Q: The target is an iron-sulfur cluster biosynthesis family protein from Bacillaceae.

Target sequence: MNIQITKSAFSELSNRSNTFLDNYLSLKYDIDGCGCVVSGVIHLVEVELTEIEESLVLAKSNLPNVKVVYERQYEWVYDDDMLIDYESKVNSFILKSSNQIFNPRMKFIQEG

Starting nanobody, numbered sequentially: EVQLVESGGGLVQAGGSLRLSCVASGIDISDDIMAWYRQPPGNERDWVATIYRTLTDYADSVKGRFTVSRDNAKNTLYLQMNSLEPEDTATYYCWDLDYNIWGQGTLVTVSS

Co-folded model of the target and the binder:
């Protein structure tokens, strides 16, 4: 997976977190609520990792100092080329590709 | 027309110092995400440092030896390189994320 992080997304991450460059940003596919694997919701989660476990894959970022991981078992959810953007009008991150919008209102969650 | 022009490269002995400059024209870089990259001979381009407002970040290999800074009055990005090692030999490029433009690079050669 290649991931592009826009300036607006980087700026908002830096406003919300003093630690996001020290930690990992995880794309987490949450299927809670319905238990239907094809209707999950993607969150952006800041996580503290000492190592990348086999269940996680490191994405290739346009900003190498921003470390992004995703769940190996949910790789089929994403496109090869992904984009994280931020829309201030709705105070939300956007996860998309050239083909589709994956989450137009993606939350950023800080979990230590 | 929009340009980034690097300068300040040259031949320096190990343990020495150099300051690289990246002068921007046609754009105002004062609120941009800017970075330094380097390409060692025969290798891929590697990230070195990033600056956005007061936020700075460095690759582990240069941390403590290199300092990125910006002079907004001169519309210029700097890289102060101290305690230079032969492994720092590379062509150094500046990059502006906001405009997705690169300079043409400046060669740094570190010898004993």
């Amino acid at each position: 997976m290649n991931i592009q992080i826009t300036k607006s997304a980087f700026s908002e991450l830096s406003n919300r977190s003093n630690t996001f460059l020290d930690n990992y940003l995880s794309l987490k596919y949450d299927i809670d609520g319905c238990g239907c694997v094809v209707s999950g919701v993607i969150h952006l989660v800041e996580v503290e990792l000492t190592e990348i476990e086999e269940s996680l894959v490191l994405a290739k970022s346009n900003l190498p100092n921003v470390k992004v991981v995703y769940e190996r078992q949910y790789e089929w959810v994403y496109d090869d080329d992904m984009l994280i953007d931020y829309e201030s009008k709705v105070n939300s991150f956007i996860l998309k590709s050239s083909n589709q919008i994956f989450n137009p209102r993606m939350k950023f969650i800080q979990e230590g | 027309e929009v340009q980034l022009v690097e300068s300040g490269g040259g031949l320096v002995q190990a343990g020495g110092s150099l300051r690289l400059s990246c002068v921007a024209s046609g754009i105002d870089i004062s609120d941009d995400i800017m970075a330094w990259y380097r390409q060692p001979p025969g290798n891929e381009r590697d990230w070195v440092a990033t600056i956005y407002r007061t936020l700075t970040d460095y690759a582990d290999s240069v941390k403590g030896r290199f300092t990125v800074s910006r002079d907004n009055a001169k519309n210029t990005l700097y890289l102060q390189m101290n305690s230079l090692e032969p492994e720092d030999t590379a062509t150094y490029y500046c990059w502006d994320l906001d405009y997705n433009i690169w300079g043409q690079g400046t060669l740094v050669t570190v010898s004993s």

A: All structures and outcomes here are computed by prediction, not measured.

Q: In the binder, Asp31 makes a salt bridge and a backbone hydrogen bond to target Lys7, and Thr50 rests against target Asn65. Is binding better with tryptophan in place of Asp31 and serine in place of Thr50?

A: No, it is predicted to be far worse, with no reliable binding pose. Losing the charge beside Lys7 may matter, but the edits cannot be separated.

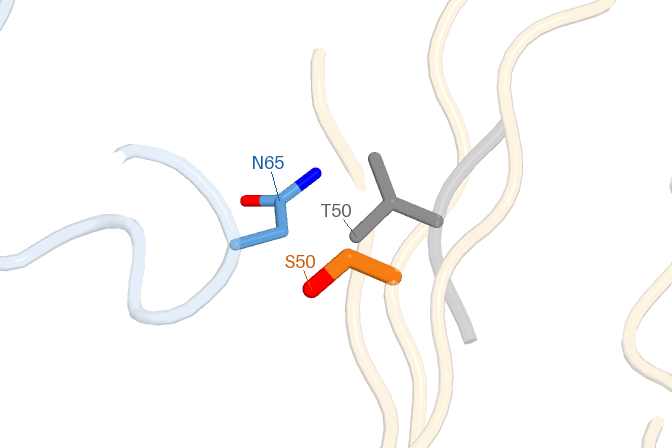
Serine in place of Thr50 near target Asn65, with the old side chain gray, the new one orange and target residues blue. Here and below, any dashes link polar atoms that lie close in one sampled model; the text goes by what most predictions agree on, which may be fewer bonds.

Q: Ile33 contacts target Lys7 and Phe10, and Leu97 contacts target Lys7 and Leu63. Does valine in place of Ile33, with isoleucine in place of Leu97, improve binding or not?

A: It does not. Predicted binding is far worse, and the pose is uncertain. Both edits preserve hydrophobicity, so size or branching may be responsible.

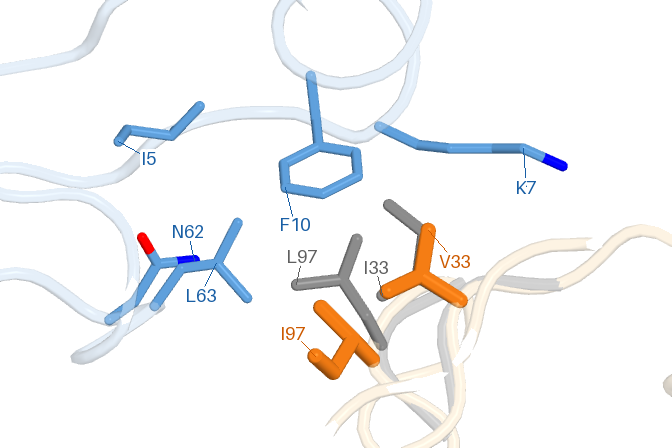
Valine at 33 and isoleucine at 97, overlaid on the parent pose near target Lys7, Phe10 and Leu63.

Q: Tyr52 lies against target Lys7, Phe10 and Ser11, hydrogen-bonding to the last, while Arg53 has no steady contact. Would asparagine in place of Tyr52 and threonine in place of Arg53 weaken binding?

A: Yes, greatly, in the prediction. No dependable pose emerges. Losing the ring's broad packing surface is a plausible cause, though it is not tested alone.

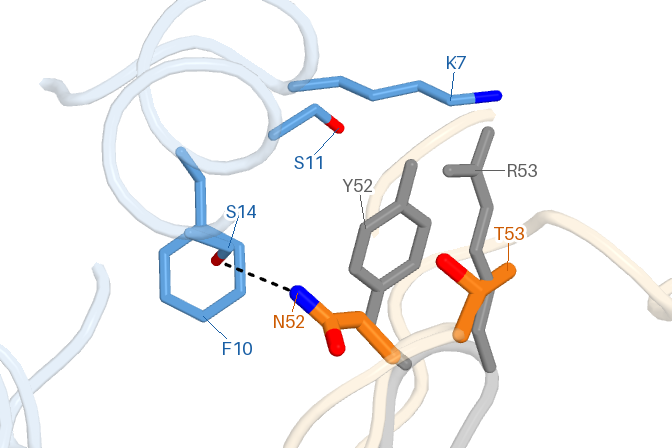
Asparagine at 52 and threonine at 53, with target Lys7, Phe10, Ser11 and Ser14.

Q: Is aspartate in place of Thr50, the neighbor of target Asn65, likely to hurt?

A: Yes, it likely hurts badly, leaving no credible pose. This edit stands alone, and suggests that a charge is poorly accommodated in this part of the interface.

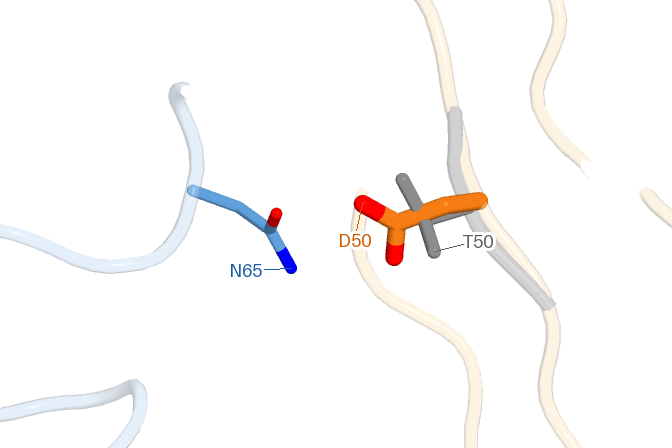
Aspartate at 50, overlaid on the parent pose near target Asn65.

Q: Asp32 only grazes target Lys7, while Ile33 packs against it and Phe10. Is binding better with tryptophan in place of both Asp32 and Ile33?

A: No, the prediction is far worse, without a settled pose. Adjacent bulky rings may crowd the target's helix.

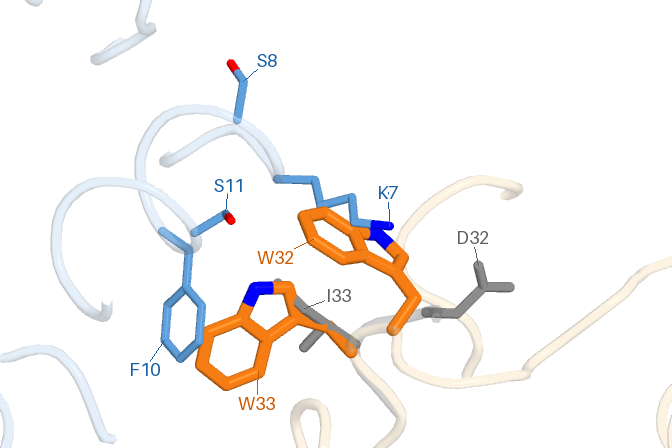
Tryptophans at 32 and 33, overlaid on the parent pose near target Lys7, Ser8, Phe10 and Ser11.

Q: Leu55 touches target Leu21. Does glutamine in place of Leu55, with proline in place of Asp32 at the edge of target Lys7, help or not?

A: It does not. Computed binding is far worse, with no trustworthy pose. Proline may distort the CDR1 loop, or polar glutamine may suit Leu21 poorly.

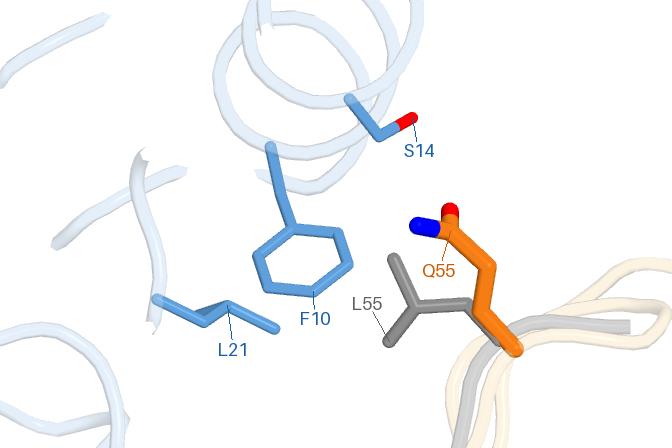
Glutamine at 55, overlaid on the parent pose near target Phe10, Ser14 and Leu21.

Q: Would glutamate in place of Asp32, which hardly reaches target Lys7, weaken binding?

A: No, it is predicted to bind better. Glu32 forms a salt bridge with Lys7, probably because its extra methylene brings the same charge within reach. This candidate becomes the parent sequence.

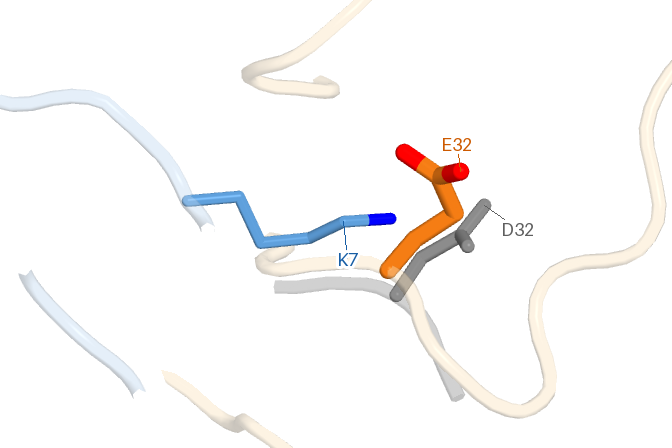
Glutamate in place of Asp32, with target Lys7.

Q: Thr50 now just brushes target Asn65, and Tyr52 still covers target Lys7, Phe10 and Ser11. Are isoleucine in place of Thr50 and phenylalanine in place of Tyr52 likely to hurt?

A: No, together they should help, and both enter the parent sequence. Phe52 keeps the ring's packing but loses the hydrogen bond to Ser11, which the binder's Arg53 now supplies. Ile50 lightly touches target Leu63, Pro64 and Asn65, and the binder's Leu55 gains Phe10. A more hydrophobic face may suit this patch, though neither edit can take sole credit.

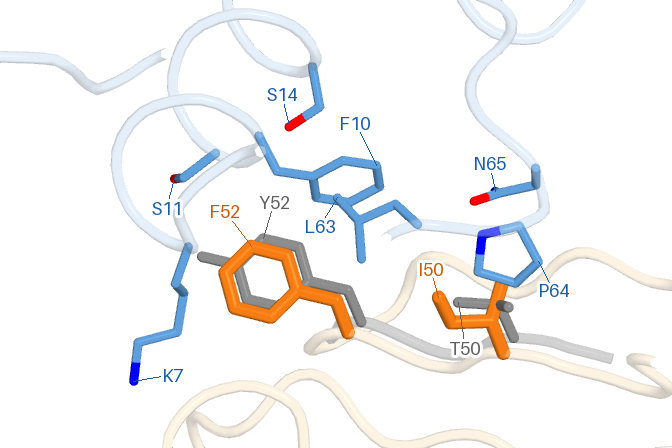
Isoleucine at 50 and phenylalanine at 52, with target Lys7, Phe10, Ser11 and Leu63 to Asn65.

Q: Glu32 pairs with target Lys7, and Ile50 skims the target's Leu63 to Asn65 loop. Is binding better with histidine in place of Glu32 and threonine in place of Ile50?

A: No, far worse, by the prediction. His32 scarcely meets Lys7, Thr50 grazes only Asn65, and Arg53 loses its bond to target Ser11. Giving up both a salt bridge and hydrophobic surface probably explains it.

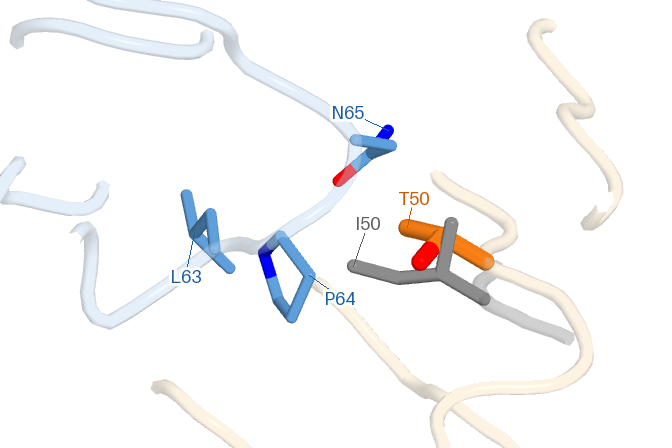
Threonine in place of Ile50, with target Leu63, Pro64 and Asn65.

Q: Leu55 sits against target Phe10 and Leu21. Does valine in place of Leu55, with phenylalanine in place of Lys7's partner Glu32, improve binding or not?

A: It does not; predicted binding is worse. Phe32 cannot form the salt bridge, and the shorter Val55 only grazes target Phe10, Ser14 and Leu21. Either loss could contribute, as could shifts in packing around target Leu63. The parent sequence stays.

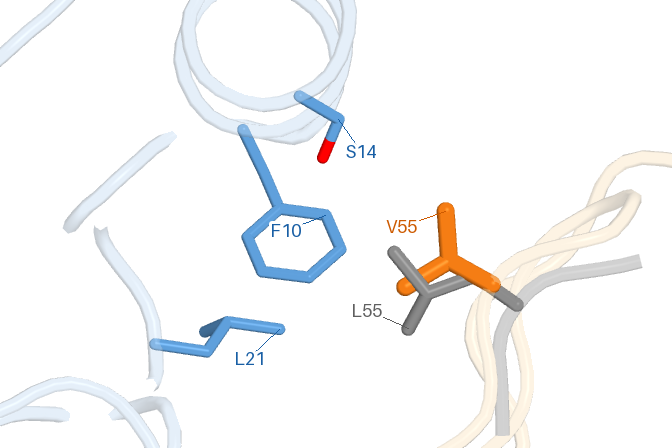
Valine in place of Leu55, with target Phe10, Ser14 and Leu21.

Q: Ile50 skims the target's loop, and Leu97 contacts target Lys7 and Leu63. Would valine in place of Ile50 and phenylalanine in place of Leu97 weaken binding?

A: Yes, the modelled binding is weaker. Phe97 keeps leucine's partners and Val50 rests on target Asn65. However, the binder's Leu55 leaves target Phe10, and its Asp57 loses Asn65 and sits near the like-charged target Asp22. That rearrangement may be the cost.

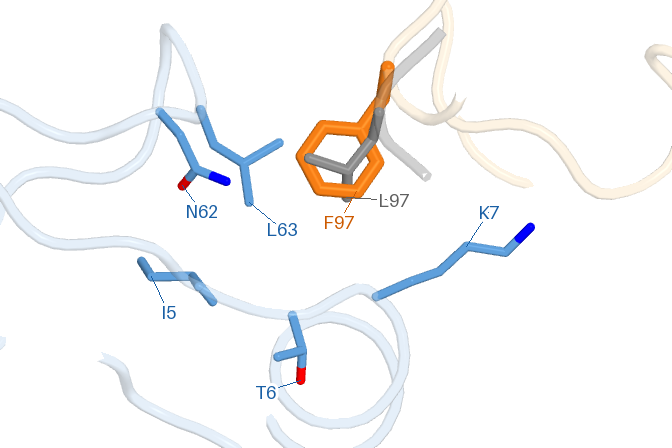
Phenylalanine in place of Leu97, with target Ile5, Thr6, Lys7, Asn62 and Leu63.

Q: Is phenylalanine in place of Leu97 likely to hurt by itself, given leucine's contacts with target Lys7 and Leu63?

A: No, binding probably stays about the same, so Leu97 remains. The ring has the same partners, while the binder's Ile33 gains Leu63 and its Trp95 loses it. This points toward Val50 as the liability in the previous candidate.

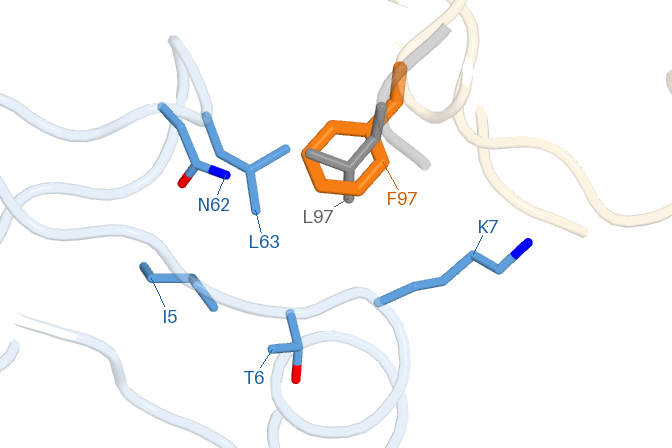
Phenylalanine at 97 as a single edit, with target Ile5 to Lys7, Asn62 and Leu63.

Q: Asp98 packs against target Lys7 and forms a salt bridge with it. Is binding better with serine in place of Asp98?

A: No, it is predicted to be about the same, and the edit is not kept. Ser98 hardly contacts Lys7, but Glu32 still offers a negative charge, perhaps making this bridge dispensable.

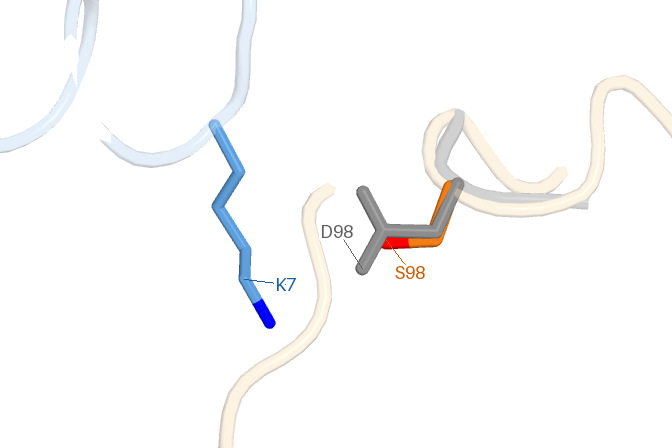
Serine in place of Asp98, with target Lys7.

Q: Arg53 hydrogen-bonds to target Ser11, and Ile50 lightly meets the target's loop. Does serine in place of Arg53, with valine in place of Ile50, help or not?

A: It does not. The prediction is far worse. Val50 rests on target Asn65, and Ser53 has no lasting contact. The drop exceeds that of the other Val50 candidate, suggesting that the bond to Ser11 matters, particularly as Phe52 cannot supply one.

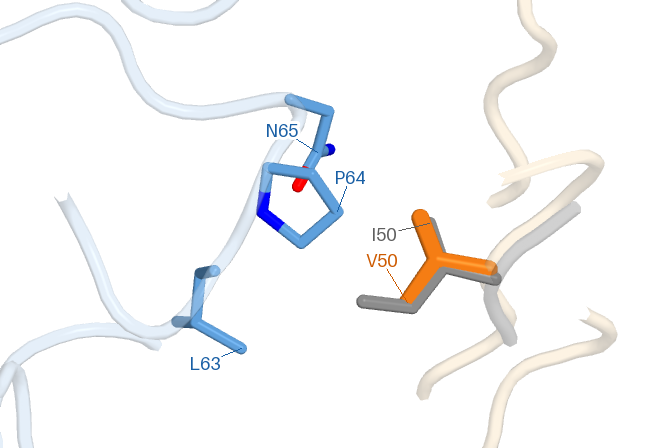
Valine in place of Ile50, with target Leu63, Pro64 and Asn65.

Q: Would aspartate in place of Leu97, which packs against target Lys7 and Leu63, weaken binding?

A: No, it is expected to bind about as well, and the parent sequence is unchanged. Asp97 gives up that packing but hydrogen-bonds to target Asn62. The trade may roughly balance, suggesting that this position accepts polar groups.

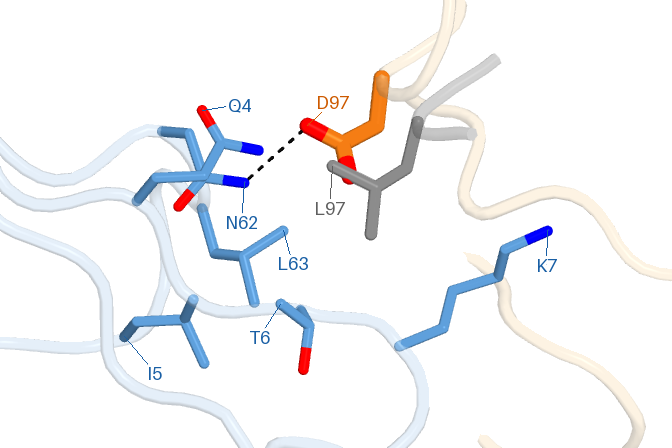
Aspartate in place of Leu97, with target Gln4 to Lys7, Asn62 and Leu63.

Q: Ile50 still skims target Leu63 to Asn65, and Leu97 lies on target Lys7 and Leu63. Are methionine in place of Ile50 and histidine in place of Leu97 likely to hurt?

A: No, they should help, and both are kept. Met50 reaches target Phe10. His97 packs against target Thr6, Lys7 and Leu63, and hydrogen-bonds to Asn62 and the backbone of Ile5. It seems to combine phenylalanine's packing with aspartate's polar bonding, though Met50 may share the credit.

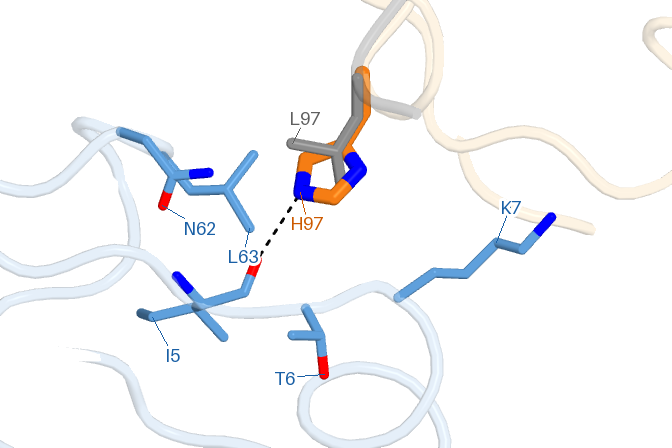
Histidine in place of Leu97, with target Ile5, Thr6, Lys7, Asn62 and Leu63.

Q: Which design is best overall?

A: That last candidate, carrying Glu32, Met50, Phe52 and His97. It is predicted to bind far better than the starting nanobody, with a confidently modelled interface.

Final sequence: EVQLVESGGGLVQAGGSLRLSCVASGIDISDEIMAWYRQPPGNERDWVAMIFRTLTDYADSVKGRFTVSRDNAKNTLYLQMNSLEPEDTATYYCWDHDYNIWGQGTLVTVSS

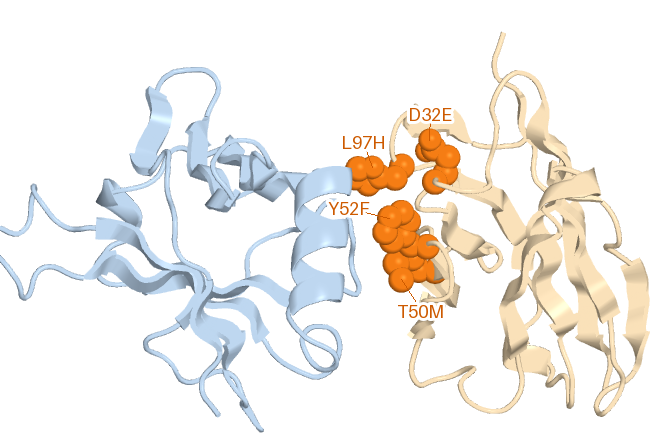
The final complex, with the target pale blue, the binder pale orange and side chains that differ from the start as orange spheres.

Q: What does this target want from a binder?

A: The predictions favor acidic side chains around target Lys7, especially a glutamate at binder position 32, while Asp98 appears replaceable. They favor hydrophobic cover for target Phe10, Leu21 and Leu63, provided by Ile33, a long nonpolar residue at 50, an aromatic ring at 52, Leu55 and Trp95. The binder's Tyr37 and Trp47 rest on target Pro64, though neither is varied.

Hydrogen bonds complete the modelled interface: Arg53 to target Ser11, Asp57 to target Asn65, and His97, a ring that also packs, to target Ile5 and Asn62.

The clearest thing to avoid is aspartate at 50. On the less certain evidence of paired edits, the predictions also disfavor small residues at 50, losing the acid at 31 or 32, resizing Ile33, removing the ring at 52, shortening Arg53, and a shorter or polar residue at 55.